# Reshaping an antibody against polyhydroxyalkanoic acid synthase

A lone tryptophan sits on a helix of this target, with acidic side chains nearby and a patch of leucines and phenylalanines farther along the surface. The target is polyhydroxyalkanoic acid synthase from Pseudomonadota, possibly just one domain of it, and the binder is an antibody Fv.

Target sequence: MSNFVIHREHGISKAQAFEITEDWIVSAEKDYKMHCDVVRSDEQIRVNFSRAGVTGTLTVDDKVFDMQAKLGFLFKSFLPLIEKTVNQNLDNALQAVKDR

Starting binder: VH: DVQLQESGPSLVKPSQTLSLTCSVTGDPDSDFSVSWIRKFPGNRLEYMGYVRSTRFINYNPSLKSRISITRDTSKNQYYLDLNSVTTEDTATYYCANGQGDYWGQGTLVTVSA VL: DIVLTQSPATLSVTPGNSVSLSCRASQSLAYFLHWYQQKSHESPRLLIKYADELMSGIPSRFSGSGSGTDFTLSINSVETEDFGMYFCQQSLLFLQTFGGGTKLEIK

Predicted complex (target, then binder):
Amino acid sequence: MSNFVIHREHGISKAQAFEITEDWIVSAEKDYKMHCDVVRSDEQIRVNFSRAGVTGTLTVDDKVFDMQAKLGFLFKSFLPLIEKTVNQNLDNALQAVKDR
Amino acid sequence: DVQLQESGPSLVKPSQTLSLTCSVTGDPDSDFSVSWIRKFPGNRLEYMGYVRSTRFINYNPSLKSRISITRDTSKNQYYLDLNSVTTEDTATYYCANGQGDYWGQGTLVTVSA
Amino acid sequence: DIVLTQSPATLSVTPGNSVSLSCRASQSLAYFLHWYQQKSHESPRLLIKYADELMSGIPSRFSGSGSGTDFTLSINSVETEDFGMYFCQQSLLFLQTFGGGTKLEIK
């Protein structure tokens, strides 16, 4: 079974990390037809996301972005592309915040 | 309803920067996003990039060293800069919303000495 | 890179007949495949989203089918207003690409 994991220390403020997370939730719902169950607290945002063929969890706190997902057979060949794209988006978002 | 319109120069010299503006009118929601697409002579379409926020921007890898897409939310304007252009960048440039259901009319940009 | 191959490049048809346009992907898209129409001197117009979801205002003679790597746009009883270019587009991730297009022309 194809598991996808990203664990990244971000080095930015918690508020900034939460803003990035909210952008990702919007894109997941609007661009990819995902259903997101989101629990927000002062300490973290936890997102359970799902659609046919994809399930996973994103947890973001003051130190890390932690994403774990499972991809069904139809999405298995996408794994290298998904990993590259998600990491690049995170790199770009972190750089944009640090340049401010 | 939402309307998009491209504006900028129709002629740019090689090695210069092509700069275009997409103006969005009507009632866009707060989550409005914009894609830039160009159509070359010969009817080939190329996706150039996508912007949702300053923290959420994606570029076509083939353009990544030359392209910048930005936004000004107070003006509902989105900007495309393409650096170091050549005649191969001659195309009709479109802006569209991220979902692809609203498109501008397009603007032809010719790159010529 | 995901390559979308559209066939045929040109399709000549007499109005009233039905046609099917093909889009094949170099890797699975699941159902993240969309269809656009572009007539001369117009902007692209989104016809079908997510392989088979017909957009509001598009005539019911248009339909889409397929998943994975093989996708089809069908037009039942082509009308004279349907002639023009048809493009498929994948949106699986932010590496979006277009197919080369199929020209639908009068026979």

All structures and binding verdicts here come from predictions of the interface, and none has been tested by experiment.

The prefixes H: and L: mark the binder's heavy and light chains, and target residues have no prefix. Numbering runs sequentially along each chain rather than following an antibody scheme. Each variant is made from, and compared with, the parent sequence, meaning the best design so far.

## Variant 1

Q: H:F56 in CDR-H2 rests against D23, W24 and S27, and L:Y50 in CDR-L2 against K33. Do H:F56Y and L:Y50T give a stronger binder, a weaker binder or no change?

A: A much weaker binder is predicted, so the parent sequence stays. No reliable complex emerges. Burying a new hydroxyl or removing the ring beside K33 could be costly, but the swaps cannot be separated.

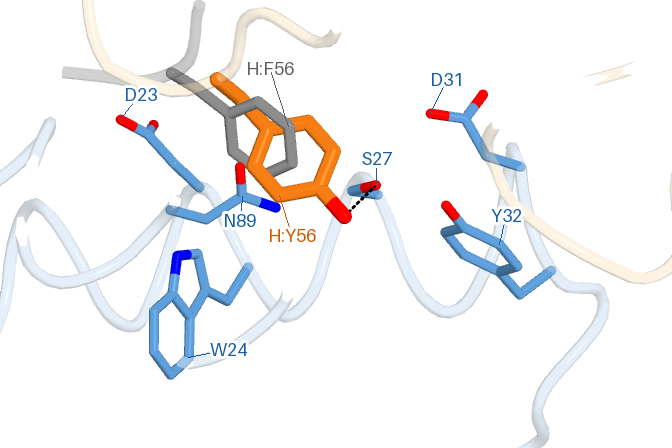
H:F56Y near D23, W24 and S27, with the old side chain gray, the new one orange and target residues blue. The close-ups each come from a single predicted structure, whose polar contacts are dashed; the text goes by what most predictions agree on, which may be fewer bonds.

## Variant 2

Q: L:L95 in CDR-L3 has no consistent contact with the target. What's the binding verdict on L:L95I?

A: Indifferent: predicted binding hardly changes, and the swap is not kept. Isoleucine also finds no steady partner, which probably explains the result, although H:Q99 loses a hydrogen bond to K30 and L:L93 leaves T85.

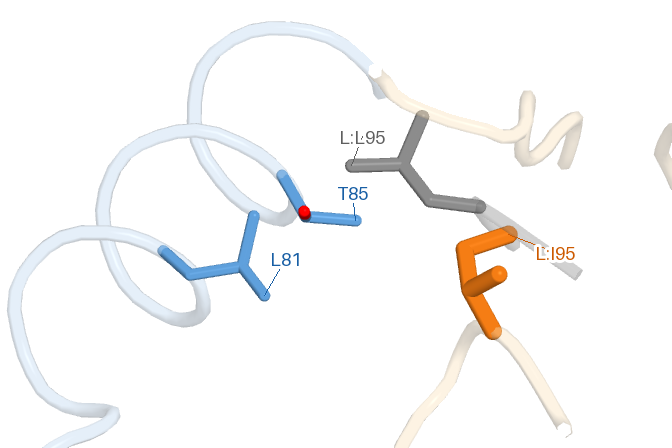
L:L95I, shown with L81 and T85.

## Variant 3

Q: H:S53 in CDR-H2 hydrogen-bonds to D23, while L:L95 has no steady partner. With H:S53N and L:L95M, would binding remain the same?

A: No, it is predicted to fall sharply, and both swaps are dropped. The antibody cannot be placed with confidence. Asparagine may fit poorly beside D23, though methionine could also disturb its own loop.

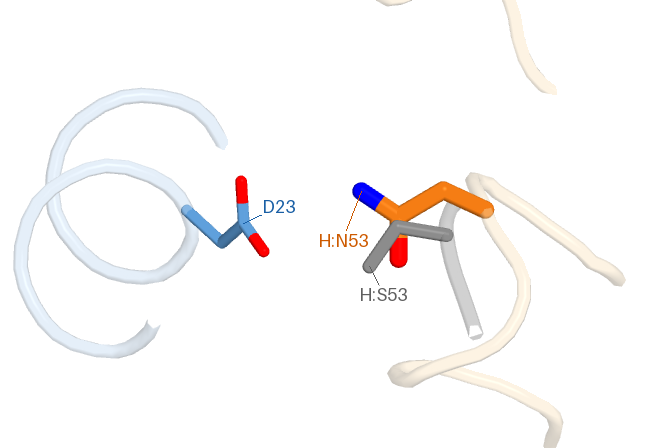
H:S53N beside D23.

## Variant 4

Q: In CDR-H2, H:R52 touches V26 and forms a salt bridge with D31. H:R55 pairs with E19 and D23 and touches V97. Is H:R52S with H:R55I a gain-of-binding variant?

A: Yes, it gains predicted binding and becomes the parent sequence. The antibody shifts, with H:I55 settling on A93 and A96 and H:S52 grazing S27. H:S33 now hydrogen-bonds to D31 and H:D31 forms a salt bridge with K30, while H:S53 releases D23. Nonpolar packing and these new polar links may outweigh the arginines' salt bridges.

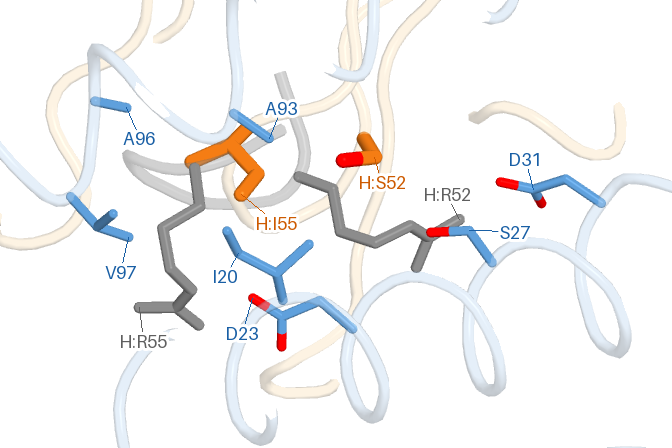
H:R55I and H:R52S, shown with S27, D31, A93 and A96.

## Variant 5

Q: H:F56 now lies against D23, W24 and N89, and L:F94 in CDR-L3 against Y32, L81 and T85. Which bin fits H:F56L with L:F94L: stronger, weaker or unchanged?

A: Weaker, by prediction, so both phenylalanines stay. H:L56 keeps W24 and N89 but loses D23, while L:L94 keeps Y32 and T85 but loses L81. Leucine is hydrophobic too, but probably covers less surface than a ring at one or both sites.

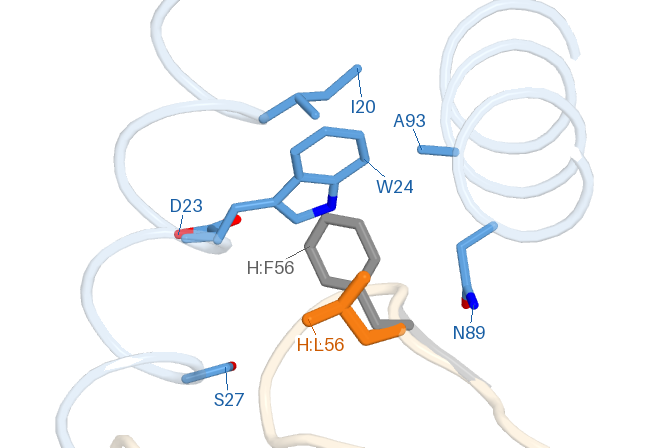
H:F56L near D23, W24 and N89.

## Variant 6

Q: In CDR-L1, L:Q27 hydrogen-bonds to the L74 backbone and touches F78, L:S28 grazes L74, and L:F32 meets K33, R51 and A52. What's the verdict on L:Q27E, L:S28G and L:F32Y?

A: Unfavorable: modelled binding is weaker, and the parent sequence stands. L:E27 keeps F78 but loses the hydrogen bond, plausibly because charged glutamate cannot donate one. L:Y32 loses K33, and L:G28 still grazes L74. Any of the swaps could contribute.

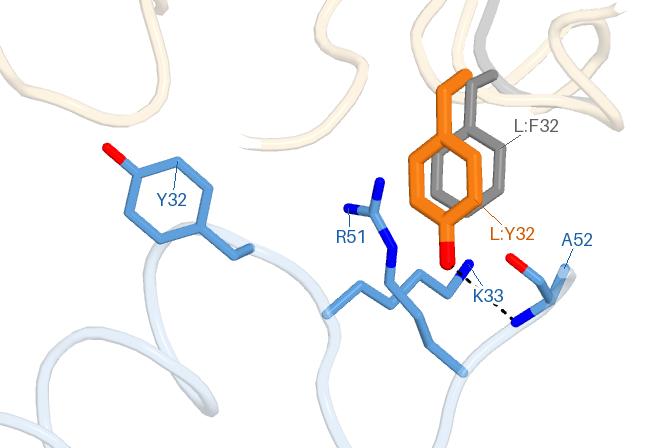
L:F32Y near K33, R51 and A52.

## Variant 7

Q: L:F32 contacts K33, R51 and A52, and L:F94 contacts Y32, L81 and T85. If L:F32L and L:F94Y were the only differences, would binding hold steady?

A: No, a large decrease is predicted, and neither is kept. Without a dependable structure the cause is uncertain, though one swap removes a ring and the other adds a hydroxyl to a largely nonpolar contact.

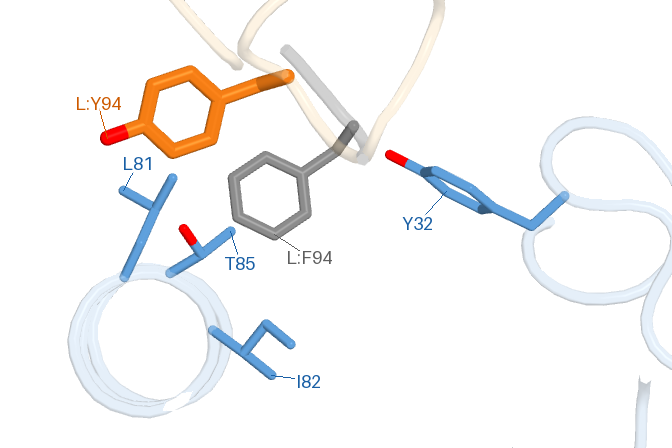
L:F94Y near Y32, L81, I82 and T85.

## Variant 8

Q: H:S33 in CDR-H1 hydrogen-bonds to D31, and L:Y31 in CDR-L1 leans on K33 and A52. Should H:S33K with L:Y31R count as a gain of binding?

A: No, it loses heavily in the prediction and is discarded. No clear binding arrangement appears. Lysine may be too long for serine's place despite its attraction to D31, and arginine may be repelled by K33.

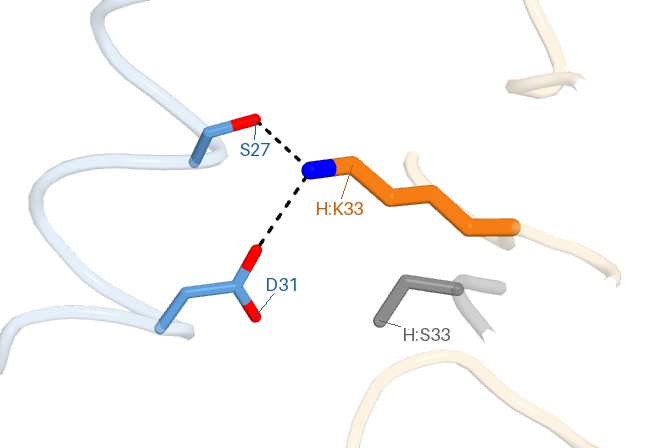
H:S33K beside S27 and D31.

## Variant 9

Q: L:Y50 lies along K33, and L:S91 in CDR-L3 just reaches R51. Is L:Y50P with L:S91A stronger, weaker or no different?

A: It is a weaker binder as modelled, and is set aside. L:A91 still just reaches R51, but L:P50 only brushes K33, which also loses its contact with L:Y31 and its salt bridge with L:E53. The tyrosine may help hold this lysine among its partners.

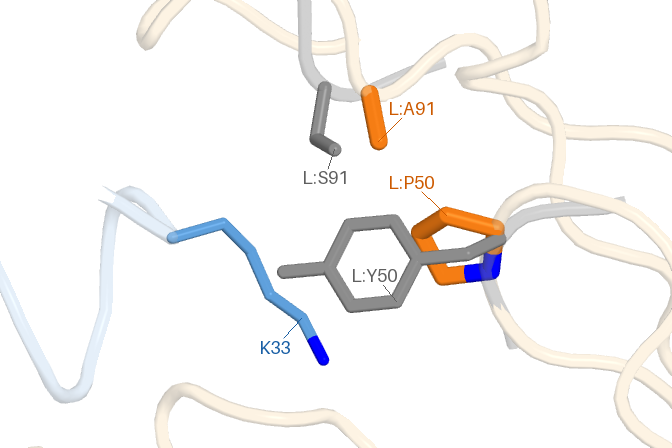
L:Y50P and L:S91A, shown with K33.

## Variant 10

Q: H:Y50 in CDR-H2 touches and hydrogen-bonds to D31, while H:I55 sits on A93 and A96. What's the binding verdict on H:Y50R with H:I55T?

A: Favorable: predicted binding is stronger, and this is the new parent sequence. H:R50 lies against D31 and Y32, while H:T55 only skims W24, N89 and A93. H:S52 gains a hydrogen bond to D31 and H:T54 one to S27, though H:N58 releases N89. The benefit may come from the loop resettling as a whole.

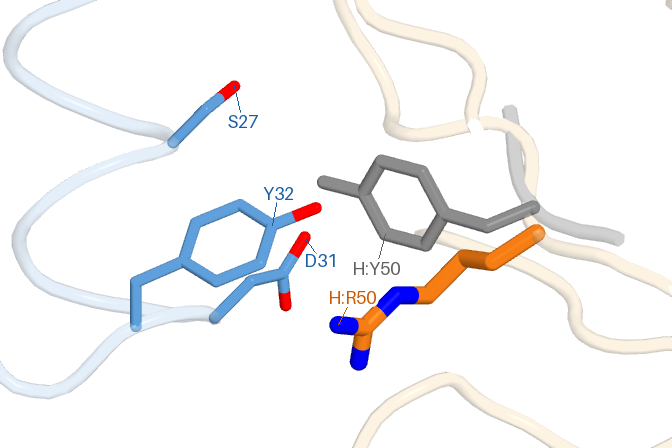
H:Y50R near S27, D31 and Y32.

## Variant 11

Q: H:S52 hydrogen-bonds to D31, L:S28 grazes L74, and L:F32 meets K33 and R51. Would binding stay the same with H:S52V, L:S28P and L:F32L?

A: No, it is expected to drop steeply, so the parent sequence remains. There is no trustworthy complex to inspect. Valine lacks serine's hydroxyl, proline constrains the backbone and leucine removes a ring, so each is a possible cause.

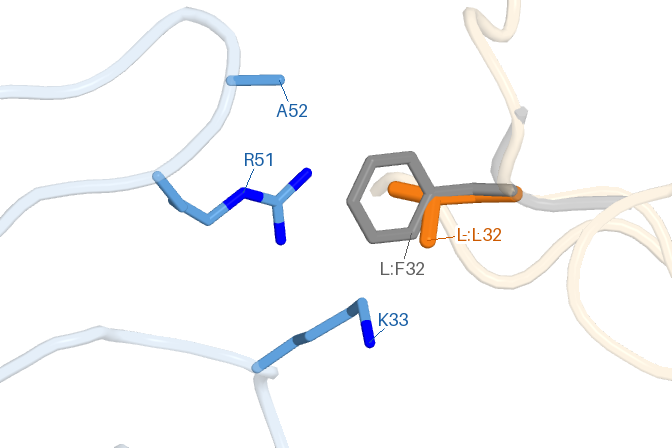
L:F32L laid onto the parent's pose, near K33, R51 and A52.

## Variant 12

Q: In CDR-L1, L:L29 lightly touches L74 and L:Y31 rests on K33. Is L:L29F with L:Y31F a gain-of-binding variant?

A: No, the computed loss is large, and it is not kept. L:F29 reaches F78 and L:F31 reaches R51, but the antibody shifts. D31 gains a salt bridge with H:R50 and loses its hydrogen bonds to H:S33 and H:S52. Extra bulk in the light chain may be displacing the heavy chain's contacts.

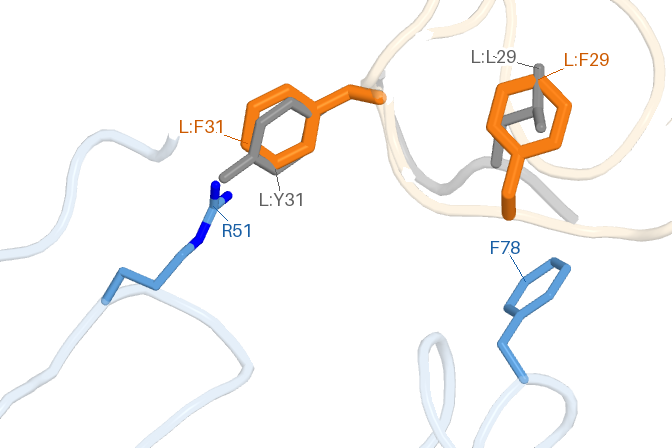
L:Y31F and L:L29F near R51 and F78, with the old binder laid onto the new pose.

## Variant 13

Q: H:T55 skims W24, N89 and A93. Where does H:T55I alone belong: stronger binder, weaker binder or no change?

A: Weaker binder, in the prediction, so threonine stays. Isoleucine rests on A93 and H:D29 gains a salt bridge with K30. However, H:D31 loses its backbone hydrogen bond to K30, H:F56 leaves T85 and L:F94 leaves V86. In this setting, the larger side chain seems to cost contacts elsewhere.

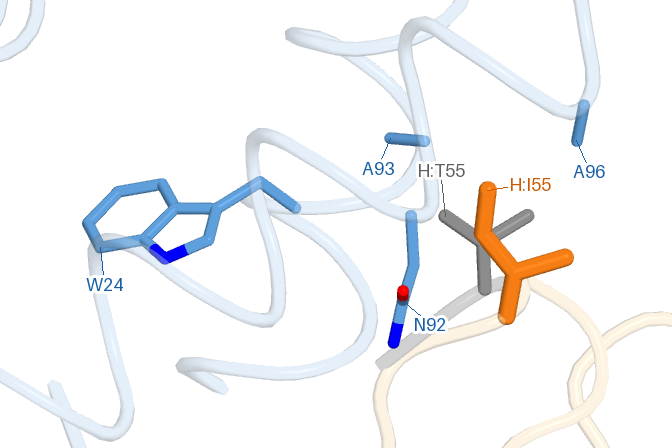
H:T55I near W24, N92, A93 and A96.

## Variant 14

Q: H:R50 lies against D31 and Y32, H:T54 touches D23 and hydrogen-bonds to S27, and L:Y31 rests on K33. What's the verdict on H:R50Y, H:T54R and L:Y31F?

A: Favorable: computed binding strengthens, and all three enter the parent sequence. H:Y50 hydrogen-bonds to S27 and D31 and touches Y32, H:R54 forms a salt bridge with E19, and L:F31 has no steady partner. H:T55 gains a hydrogen bond to D23, while the links from H:S52 to D31 and the salt bridge from H:D31 to K30 go. The contacts suggest that the heavy-chain swaps drive the gain, but neither is isolated.

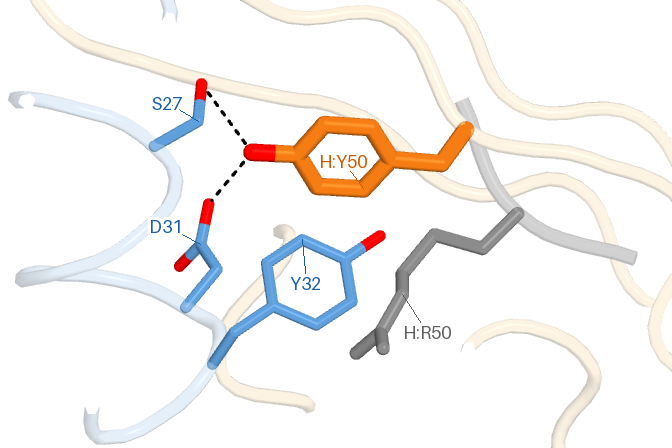
H:R50Y near S27, D31 and Y32.

## Variant 15

Q: L:L93 in CDR-L3 nestles against I82. If L:L93Y were the only difference, would binding remain the same?

A: No, it is predicted to decrease greatly, and leucine stays. No convincing bound structure is found. Tyrosine is probably too bulky or too polar for this hydrophobic patch.

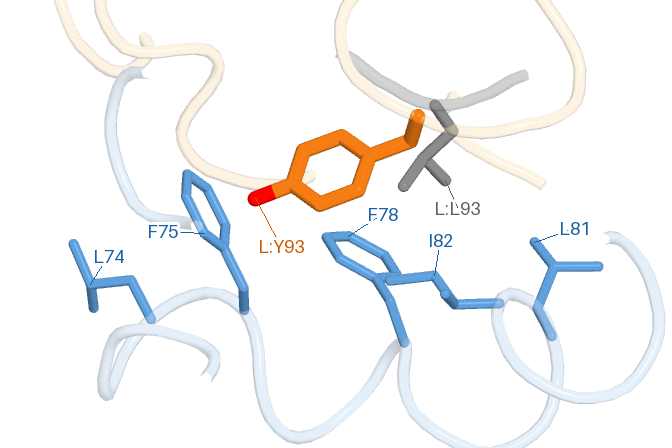
L:L93Y laid onto the parent's pose, among F75, F78, L81 and I82.

## Variant 16

Q: H:Y50 hydrogen-bonds to S27 and D31 and touches Y32, while L:L93 meets I82. Does H:Y50L with L:L93E gain binding?

A: No, modelled binding is far weaker, and both swaps are dropped. The antibody's position is unresolved. Leucine cannot make the tyrosine's hydrogen bonds, and glutamate brings charge to a nonpolar surface, so either could be responsible.

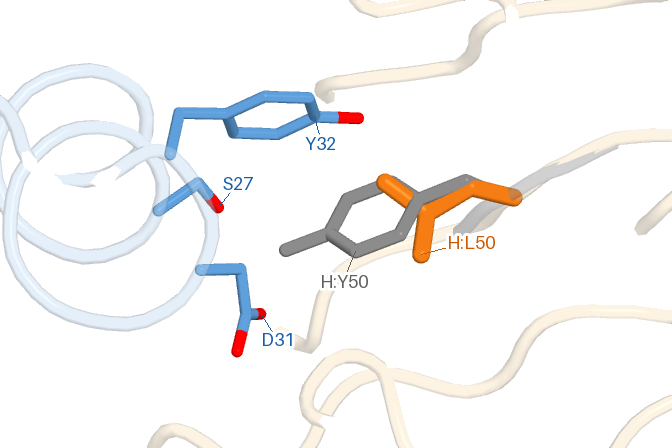
H:Y50L laid onto the parent's pose, near S27, D31 and Y32.

## Variant 17

Q: H:Y50 engages S27, D31 and Y32. H:T55 touches I20 and A93 and hydrogen-bonds to D23 through both side chain and backbone, and L:F94 covers T85 and V86. Do H:Y50E, H:T55P and L:F94I strengthen binding, weaken it or leave it unchanged?

A: They weaken predicted binding severely, and the parent sequence stands. No credible complex results. Glutamate may repel D31, proline has no backbone NH to offer D23, and isoleucine may substitute poorly for a ring.

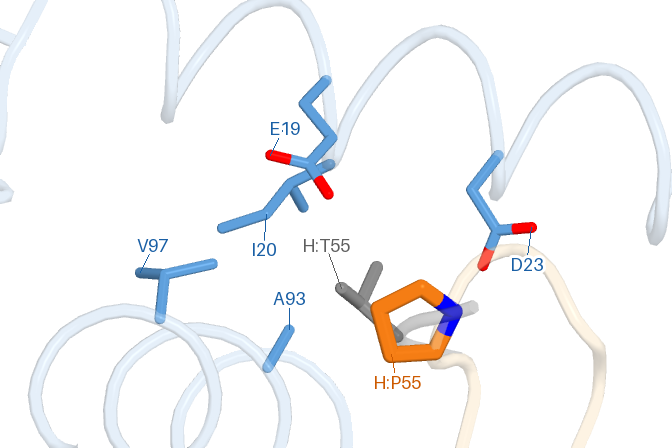
H:T55P laid onto the parent's pose, near I20, D23 and A93.

## Variant 18

Q: H:T55 touches I20 and A93 and hydrogen-bonds to D23, in a loop that now carries H:Y50 and H:R54. What's the binding verdict on H:T55I here?

A: Favorable: stronger binding is predicted, and the swap is kept. Isoleucine contacts E19, I20, A93 and V97 while retaining the backbone bond to D23, and H:N58 regains its hydrogen bond to N89. The same swap loses in variant 13, so the intervening changes probably position it to fill the space between the helices.

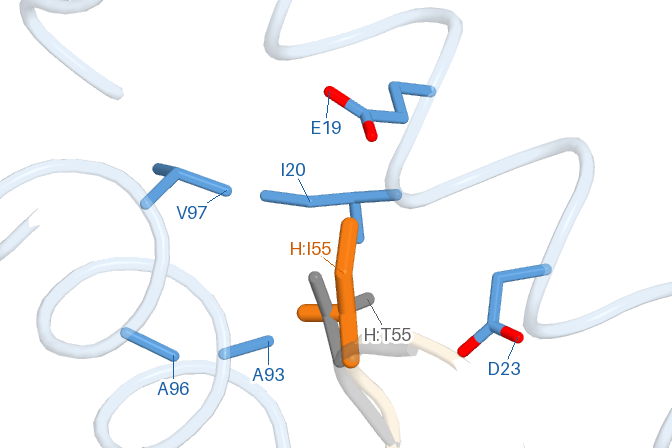
H:T55I among E19, I20, D23, A93 and V97.

## What this target wants from a binder

Variant 18 is the best design overall, with far better predicted binding than the start. Its net swaps are H:R52S, H:T54R, H:R55I and L:Y31F.

Final binder: VH: DVQLQESGPSLVKPSQTLSLTCSVTGDPDSDFSVSWIRKFPGNRLEYMGYVSSRIFINYNPSLKSRISITRDTSKNQYYLDLNSVTTEDTATYYCANGQGDYWGQGTLVTVSA VL: DIVLTQSPATLSVTPGNSVSLSCRASQSLAFFLHWYQQKSHESPRLLIKYADELMSGIPSRFSGSGSGTDFTLSINSVETEDFGMYFCQQSLLFLQTFGGGTKLEIK

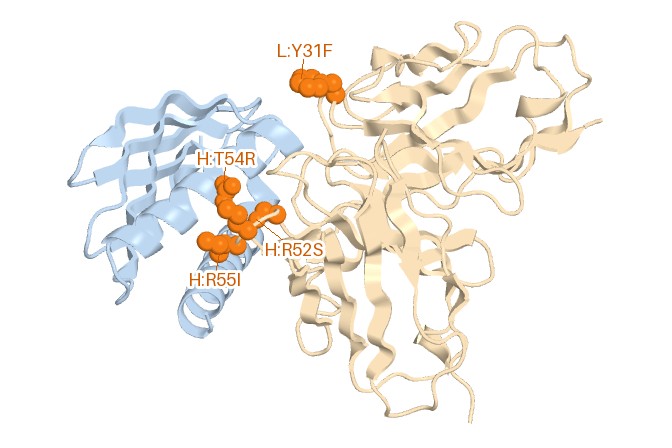
The final complex, with the target pale blue, the binder pale orange and the side chains that differ from the start as orange spheres.

The predictions favor a CDR-H2 that combines hydrophobic packing with hydrogen bonds. H:I55 sits among I20, A93 and V97, H:F56 lies against W24, Y32 and N89, and both offer their backbones to D23. The acidic helix suits hydroxyl donors, with H:Y50 and H:S33 at D31 and the small H:S52 at D23, alongside the positive H:R54. The basic K30 pairs with H:D29 and H:D31, and its backbone bonds to H:Q99.

On the light chain, the predictions favor rings at L:F31, L:F32 and L:Y50 around K33, R51 and A52, and at L:F94 against T85. The patch at F75 and F78 suits the leucines L:L92 and L:L93.

The clearest swap to avoid is L:L93Y, which fares badly on its own. Variants that replace interface rings with aliphatic side chains, introduce prolines or bring like charges together also fare worse in the predictions, though always with several swaps at once. Preferences also depend on context: both arginine and tyrosine at H:50 appear in improved variants, and isoleucine at H:55 can help or hurt, so these positions are best judged together with their neighbors.